Nanobody variants against a YheU family protein

The starting design is a 121-residue nanobody (VHH) against a YheU family protein from Gammaproteobacteria, and modelling gives it no reliable position on that target.

Target sequence: MGQLNIPWQELSKDALDGVIQEFVTREGTEYGALEVSMADKCHQVRQQLERGEALITFDESTQSCSIVPVG

Starting nanobody: QVQLVESGGGMVQPGGSLRLSCAASGFTWDDYFESWVRRAPGKGPEWVSVIGRKRGRISYADSVEGRFTISRDNAKNTLYLQMNSLKPEDTALYYCARLEFSSSVRSRLYWGQGTQVTVSS

Computed backbone of the complex, before any changes:
């Protein structure tokens, strides 16, 4: 209900990197046992966005951005 | 010193139109989106639309797509929402919101005080 699609293409590279890193850090605690590094996780997220497989949303209730799959 | 001021609300009949304005001042960040958000009686906030600053990319909620148009006058630092084909369910307090981003701090959300839109016969 309180989610807003963020046109990630409008962000500077540094801002986008910050959003992705914050998201992966928040979610990575739950996946930290995997053999994938933080940098690799961020790269995978960026690729998903570039391929149109994911969107960035802002949730007012949590005051944070999330990266969610298309569909 | 940051400020968002909404105006243009009022009462209209179903099928009517209104144009909301949001004047922004005191902001210094370059990475931001501007948005309209509404709070209907008894409901939580609903994001209505967003426009990016740099390329002007736009997104709308499904409930308003085709009826509402967001736009921005960069020279006046003013955000607009043209609302057409208004319905009673569009009745809400409409806020202008600014979402700022930085690589070094968490995103920040700023709100105006809101302008009331009432759609009733």
């Amino acid at each position: 209900m309180g989610q807003l699609n963020i046109p990630w293409q409008e962000l500077s590279k540094d801002a986008l990197d910050g959003v992705i890193q914050e998201f992966v850090t928040r979610e990575g605690t739950e996946y930290g046992a995997l053999e994938v590094s933080m940098a690799d996780k961020c790269h995978q997220v960026r690729q998903q966005l570039e391929r149109g497989e994911a969107l960035i949303t802002f949730d007012e209730s949590t005051q944070s951005c999330s990266i969610v799959p298309v569909g | 010193q940051v400020q968002l001021v909404e105006s243009g609300g009022g009462m209209v009949q179903p099928g009517g139109s209104l144009r909301l304005s949001c004047a922004a001042s005191g902001f210094t960040w370059d990475d931001y989106f501007e948005s309209w958000v509404r709070r209907a009686p008894g409901k939580g906030p609903e994001w209505v639309s967003v426009i990016g600053r740099k390329r002007g990319r736009i997104s709308y909620a499904d409930s308003v797509e085709g009826r509402f148009t967001i736009s921005r006058d960069n020279a006046k630092n003013t955000l607009y929402l043209q609302m057409n084909s208004l319905k009673p369910e569009d009745t809400a307090l409409y806020y202008c919101a600014r979402l700022e981003f930085s690589s070094s701090v968490r995103s920040r959300l700023y709100w105006g005080q809101g302008t009331q839109v009432t759609v009733s016969s």

The structures here are computed, and each outcome is a prediction of how binding shifts, not a measurement. Residues are numbered sequentially along each chain, not by an antibody scheme. Each variant is made from the best design so far, called the template, and compared with it.

The first variant, F33→Y + S35→R in the nanobody's CDR1, is predicted to impair binding. One change adds a hydroxyl to an aromatic ring, and the other replaces a small polar side chain with a long, positive one. Neither design docks reliably, so contacts cannot explain the loss, and neither change can be blamed alone. The starting design remains the template.

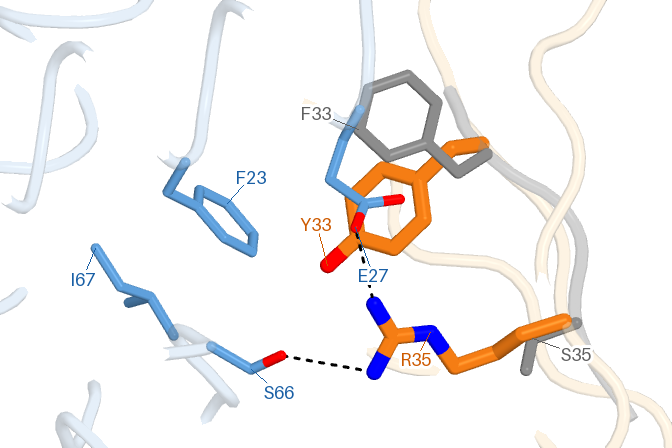
F33→Y + S35→R, with the old binder laid onto the new pose, showing old side chains in gray, new ones in orange and target F23, E27, S66 and I67 in blue. Throughout, dashed lines are the polar contacts of just the one model drawn; some don't hold up in repeat predictions, and the text doesn't count them.

With G52→N in CDR2, predicted affinity is lower, and the change is dropped. The nanobody still has no settled position. Glycine fits tight spaces and unusual backbone shapes, so adding a side chain may cost one of those freedoms.

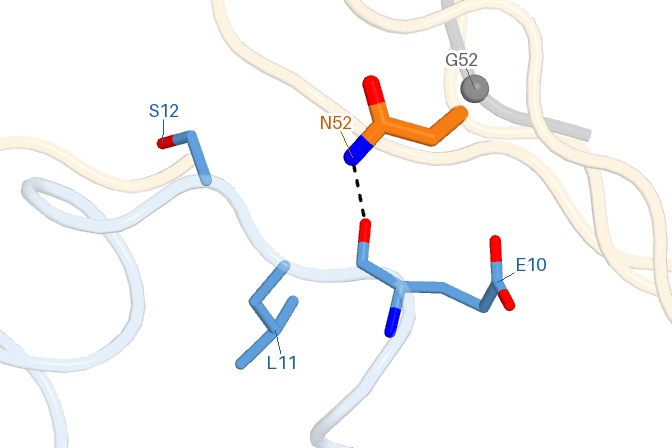
G52→N with target E10, L11 and S12, the old binder laid onto the new pose.

V50→Y, also in CDR2, leaves predicted binding about the same. Exchanging a small branched side chain for a large aromatic one does not resolve where the nanobody sits, so there are no dependable contacts to compare. The template keeps its valine.

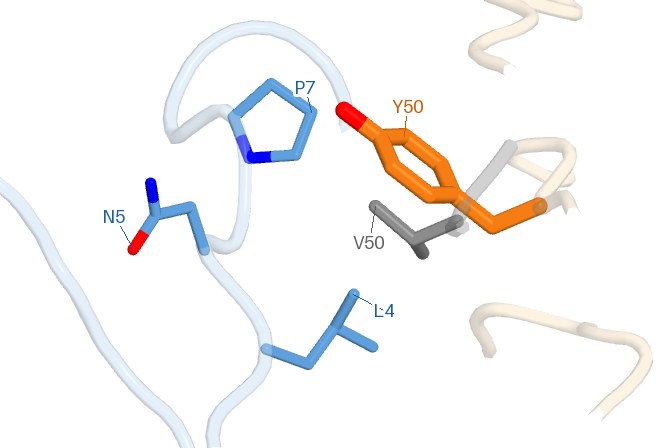
V50→Y with target L4, N5 and P7.

L99→R in CDR3 is predicted to impair binding and is set aside. The placement is uncertain with either residue. Since a hydrophobic side chain becomes a longer, charged one, a tentative reading is that this position prefers something compact and nonpolar.

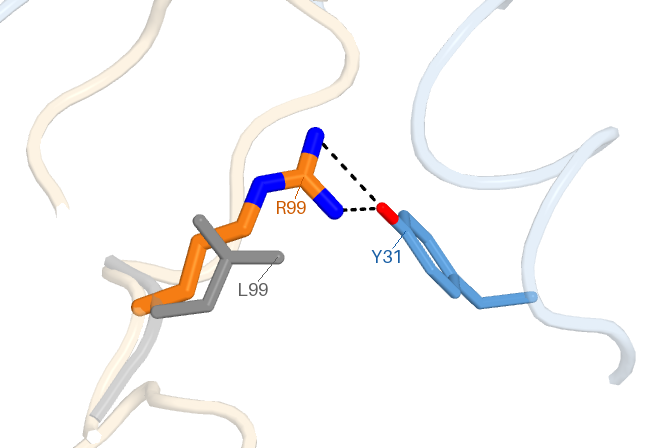
L99→R with target Y31, the old binder laid onto the new pose.

For D31→L in CDR1, predicted affinity is lower, so the aspartate stays. Leucine carries no charge and cannot hydrogen-bond through its side chain. A useful polar group may have been removed, but neither model is firm enough to identify a partner.

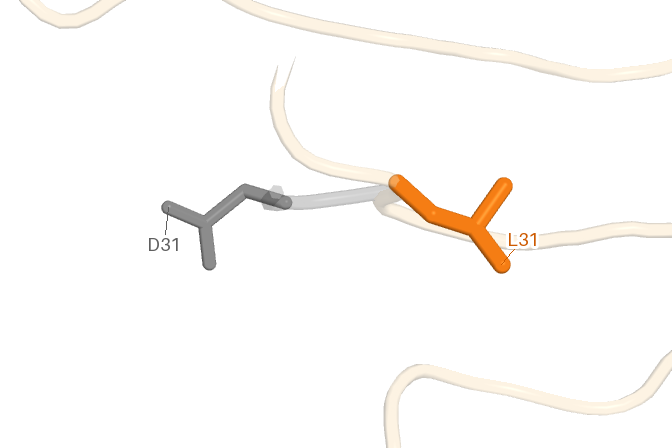
D31→L, with the old binder laid onto the new pose and no target residue close enough to draw.

K54→R in CDR2 is predicted to improve binding greatly, and this variant becomes the template. The nanobody now takes a well-defined position. Its R54 lies against target loop residues E10, L11 and S12 and hydrogen-bonds to E10 through its own backbone. Lysine offers the same charge and backbone, so the gain may come from arginine's broad, flat guanidinium group fitting this loop better. Even a conservative change can matter a great deal.

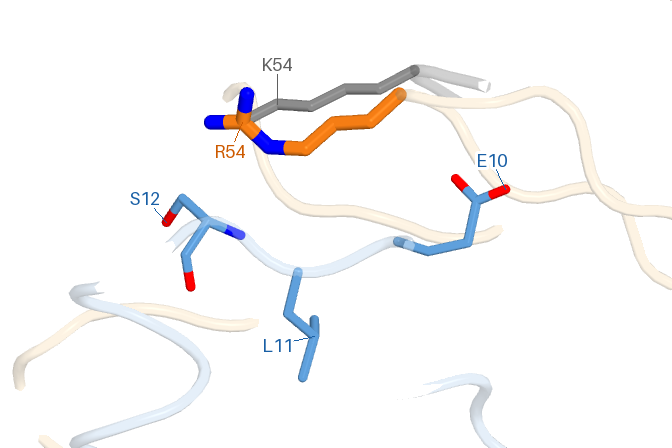
K54→R with target E10, L11 and S12.

With S107→D in CDR3, predicted affinity is much lower. The template's serine only grazes target F58 and Q63, yet with aspartate the whole complex loses its defined arrangement. A likely cause is the cost of holding a negative charge, partly stripped of water, beside the nonpolar ring of target F58. The change is discarded.

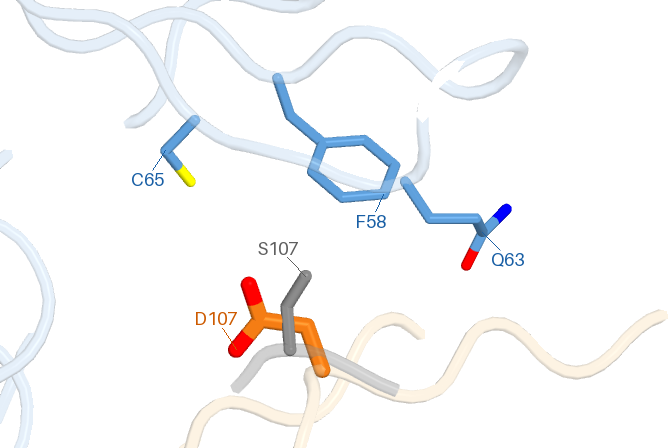
S107→D with target F58, Q63 and C65.

V105→G in CDR3 gives higher predicted affinity and joins the template. The valine has no consistent contact with the target, whereas glycine lightly brushes target helix residues A15, G18 and V19. Nearby, nanobody S103 stops resting on target D14. Such faint new contacts hardly explain the gain, but glycine may let CDR3 bend more comfortably alongside the helix.

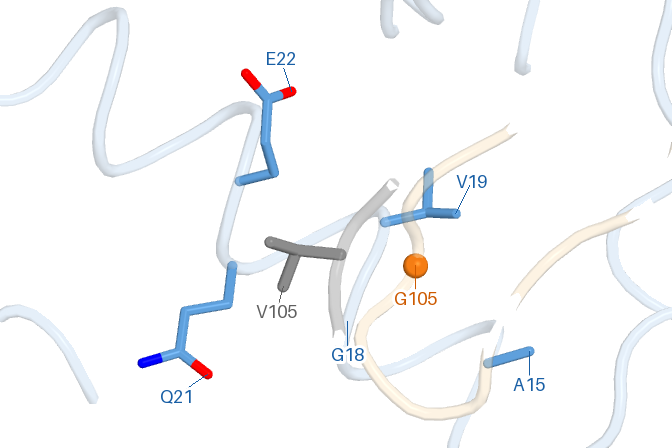
V105→G with target A15, G18, V19, Q21 and E22.

R57→Y in CDR2 makes little difference to predicted binding and is not kept. Arginine lies against target P7, Q9 and E10. Tyrosine gives up Q9 but retains the other two, along with the hydrogen bond from its backbone to E10. The position seems to supply a backbone group and some packing surface, with little need for positive charge.

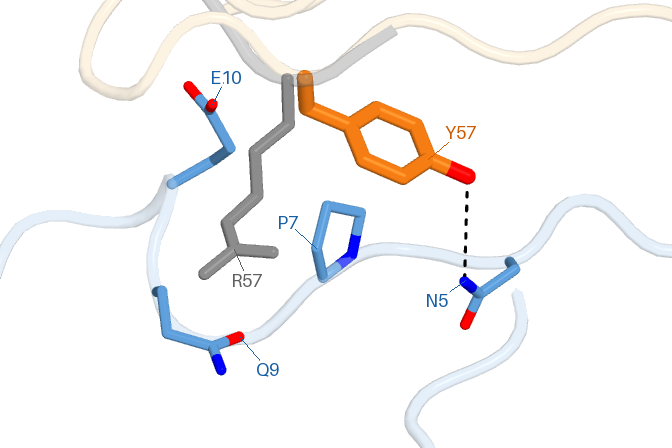
R57→Y with target N5, P7, Q9 and E10.

G52→N, now made on the template carrying R54 and G105, is predicted to impair binding severely. The glycine only just reaches target E10, and with asparagine the nanobody can no longer be placed reliably. A side chain here probably crowds or reshapes the turn that CDR2 makes around that glutamate. The template is unchanged.

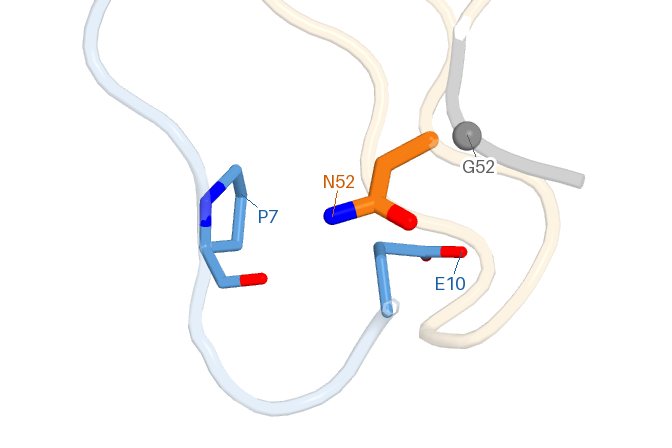
G52→N with target P7 and E10, the variant laid onto the earlier design's pose.

For G105→S in CDR3, predicted affinity is far lower, and glycine stays. Where glycine skims the target helix, serine presses against its G18 and E22. Nanobody S103 regains contact with target D14, but nanobody S107 loses its packing against target F58. Size alone is a poor explanation, since the larger valine trails glycine by less. Serine may instead favor a loop shape that draws CDR3 away from target F58.

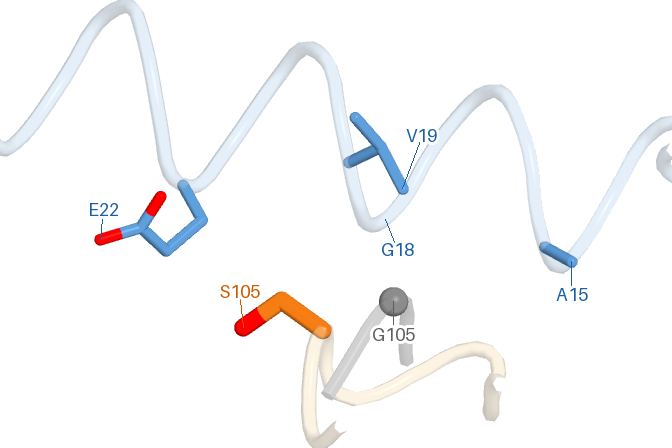
G105→S with target A15, G18, V19 and E22.

R55→S in CDR2 is predicted to impair binding greatly and is dropped. Arginine packs against target Q9 and E10, hydrogen-bonds to the backbone of Q9 and uses its own backbone to bond to E10. Serine keeps that last bond and adds another to E10, but loses the rest. Nanobody G56 and R57 also lose their backbone bonds to target E10, and framework W47 parts from target F58. A larger side chain may be needed to hold the turn in place.

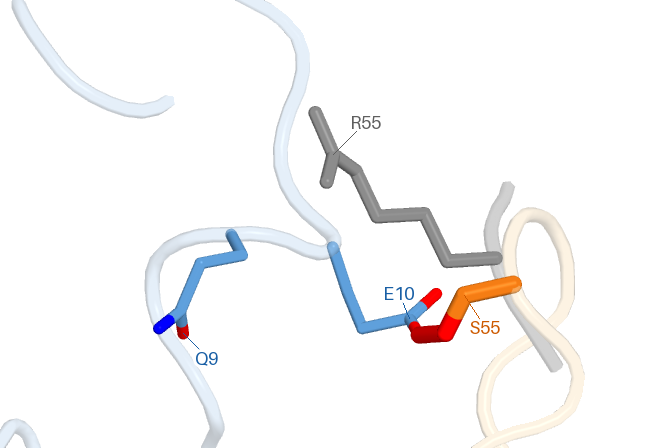
R55→S with target Q9 and E10.

R57→Y + S103→P, in CDR2 and CDR3, leaves predicted affinity essentially level. Tyrosine again keeps contact with target P7 and E10, while proline, like serine, only skims target D14 and A15. Nanobody R54 gains a hydrogen bond to the backbone of target E10 but loses its packing with L11, and nanobody L109 leaves target E60. These shifts may be minor or may cancel. Neither change is carried forward.

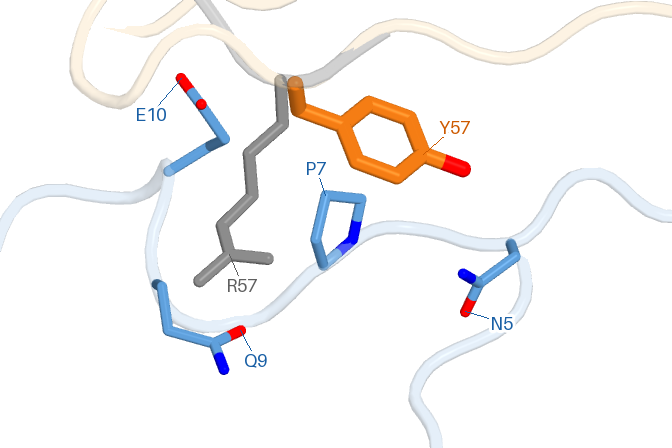
R57→Y with target N5, P7, Q9 and E10.

W29→S + S107→P, in CDR1 and CDR3, is predicted to improve binding, and both changes enter the template. Position 29 makes no lasting contact with either side chain. At 107, serine rests on target F58 and hydrogen-bonds to the backbone of Q63, while proline gives up that bond and packs against both F58 and C65 in the target's strands. Nanobody R106 gains packing with target E22, and nanobody D31 loses it with target A15. Proline's rigid, nonpolar ring plausibly suits this patch, but neither change is tested alone, so the credit belongs to the pair.

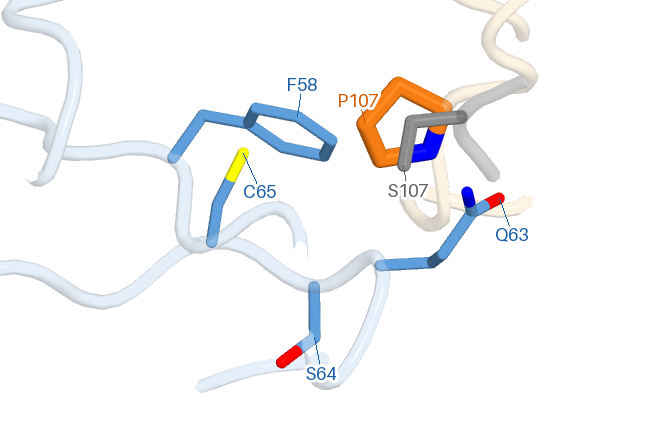
S107→P with target F58, Q63, S64 and C65.

With G52→K in CDR2, predicted affinity is much lower. Unlike the barely contacting glycine, lysine packs against target E10 and hydrogen-bonds to its backbone. However, nanobody R54 loses its backbone bond to target E10 and its packing with E10 and S12. A positive charge near a glutamate looks attractive, but here it appears to displace better contacts. As with asparagine, there seems to be no room for a side chain, and glycine remains.

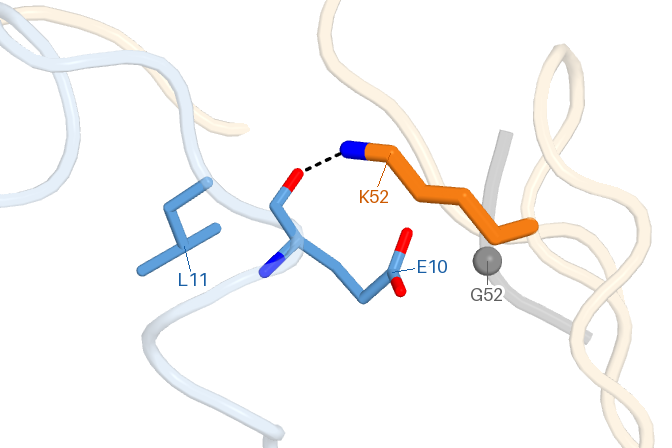
G52→K with target E10 and L11.

L99→Y in CDR3 is predicted to impair binding strongly, so leucine is retained. Leucine sits against target F58, and tyrosine reaches target L4 as well. Nanobody F33 gains packing with target L4, nanobody V50 meets target P7, and nanobody R53 forms a backbone bond to target E10. Meanwhile, nanobody F33 and R54 stop packing against that glutamate, and framework W47 loses its hydrogen bond to the backbone of target G2. The bulky ring seems to shift the interface into a poorer fit despite the new contacts.

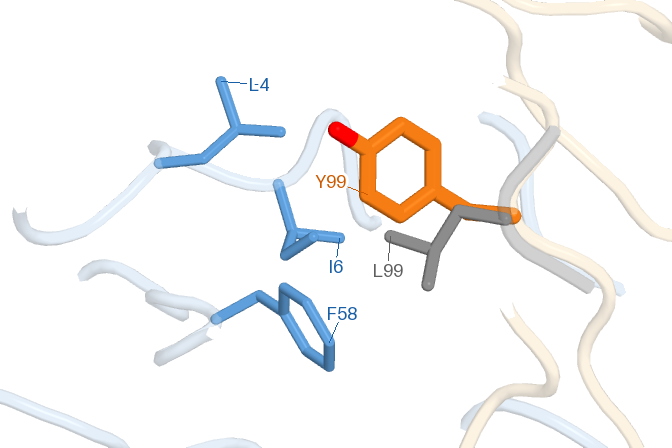
L99→Y with target L4, I6 and F58.

For R55→L + L99→I, in CDR2 and CDR3, predicted binding is about unchanged, and the template stands. Leucine at 55 loses the hydrogen bond to the backbone of target Q9 but preserves the packing with Q9 and E10 and its own backbone bond to E10. Isoleucine at 99 still meets target F58, and nanobody L109 gains contact with target Q63. Set beside R55→S, this suggests that bulk matters more than charge at 55, although the paired changes could offset each other.

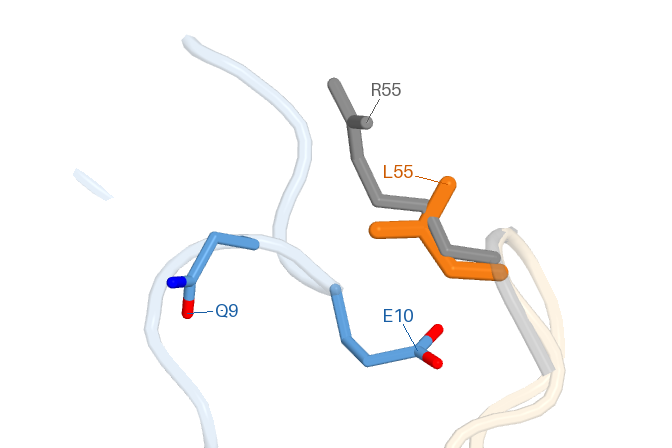
R55→L with target Q9 and E10.

The best design overall carries W29→S + K54→R + V105→G + S107→P. Its predicted affinity is far higher than that of the starting design, and its interface is modelled with confidence.

Final nanobody: QVQLVESGGGMVQPGGSLRLSCAASGFTSDDYFESWVRRAPGKGPEWVSVIGRRRGRISYADSVEGRFTISRDNAKNTLYLQMNSLKPEDTALYYCARLEFSSSGRPRLYWGQGTQVTVSS

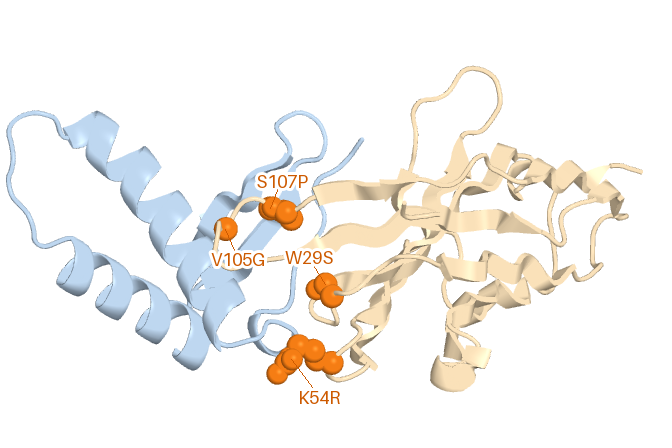
The whole final complex, with the target pale blue, the nanobody pale orange and side chains that differ from the start as orange spheres.

The predictions favor a binder that wraps CDR2 around target E10, with backbone hydrogen bonds from nanobody R54, R55, G56 and R57. That turn does best with glycine at 52, arginine over lysine at 54, and enough side chain at 55 to pack against target Q9 and E10. Position 57 accepts arginine or tyrosine. Alongside it, nanobody D31 hydrogen-bonds to target S12, and nanobody F33 covers target I6, P7, E10 and L11.

They also favor a close, nonpolar fit around target F58, supplied by nanobody W47, L99, P107 and L109, with a medium-sized aliphatic side chain at 99. Nanobody F101 extends this surface to target I6, L11, V19 and C65, while framework V37, P45, W47 and W111 surround target M1. Beside the target helix, glycine is preferred at nanobody position 105, and its neighbor R106 forms a salt bridge with target E22, though it also lies near the like charge of target R26.

The changes to avoid are a side chain at 52, serine at 55 or 105, arginine or tyrosine at 99, and aspartate at 107. Several of these make new contacts while breaking established ones, and the predictions favor keeping both the hold on target E10 and the packing around target F58 intact.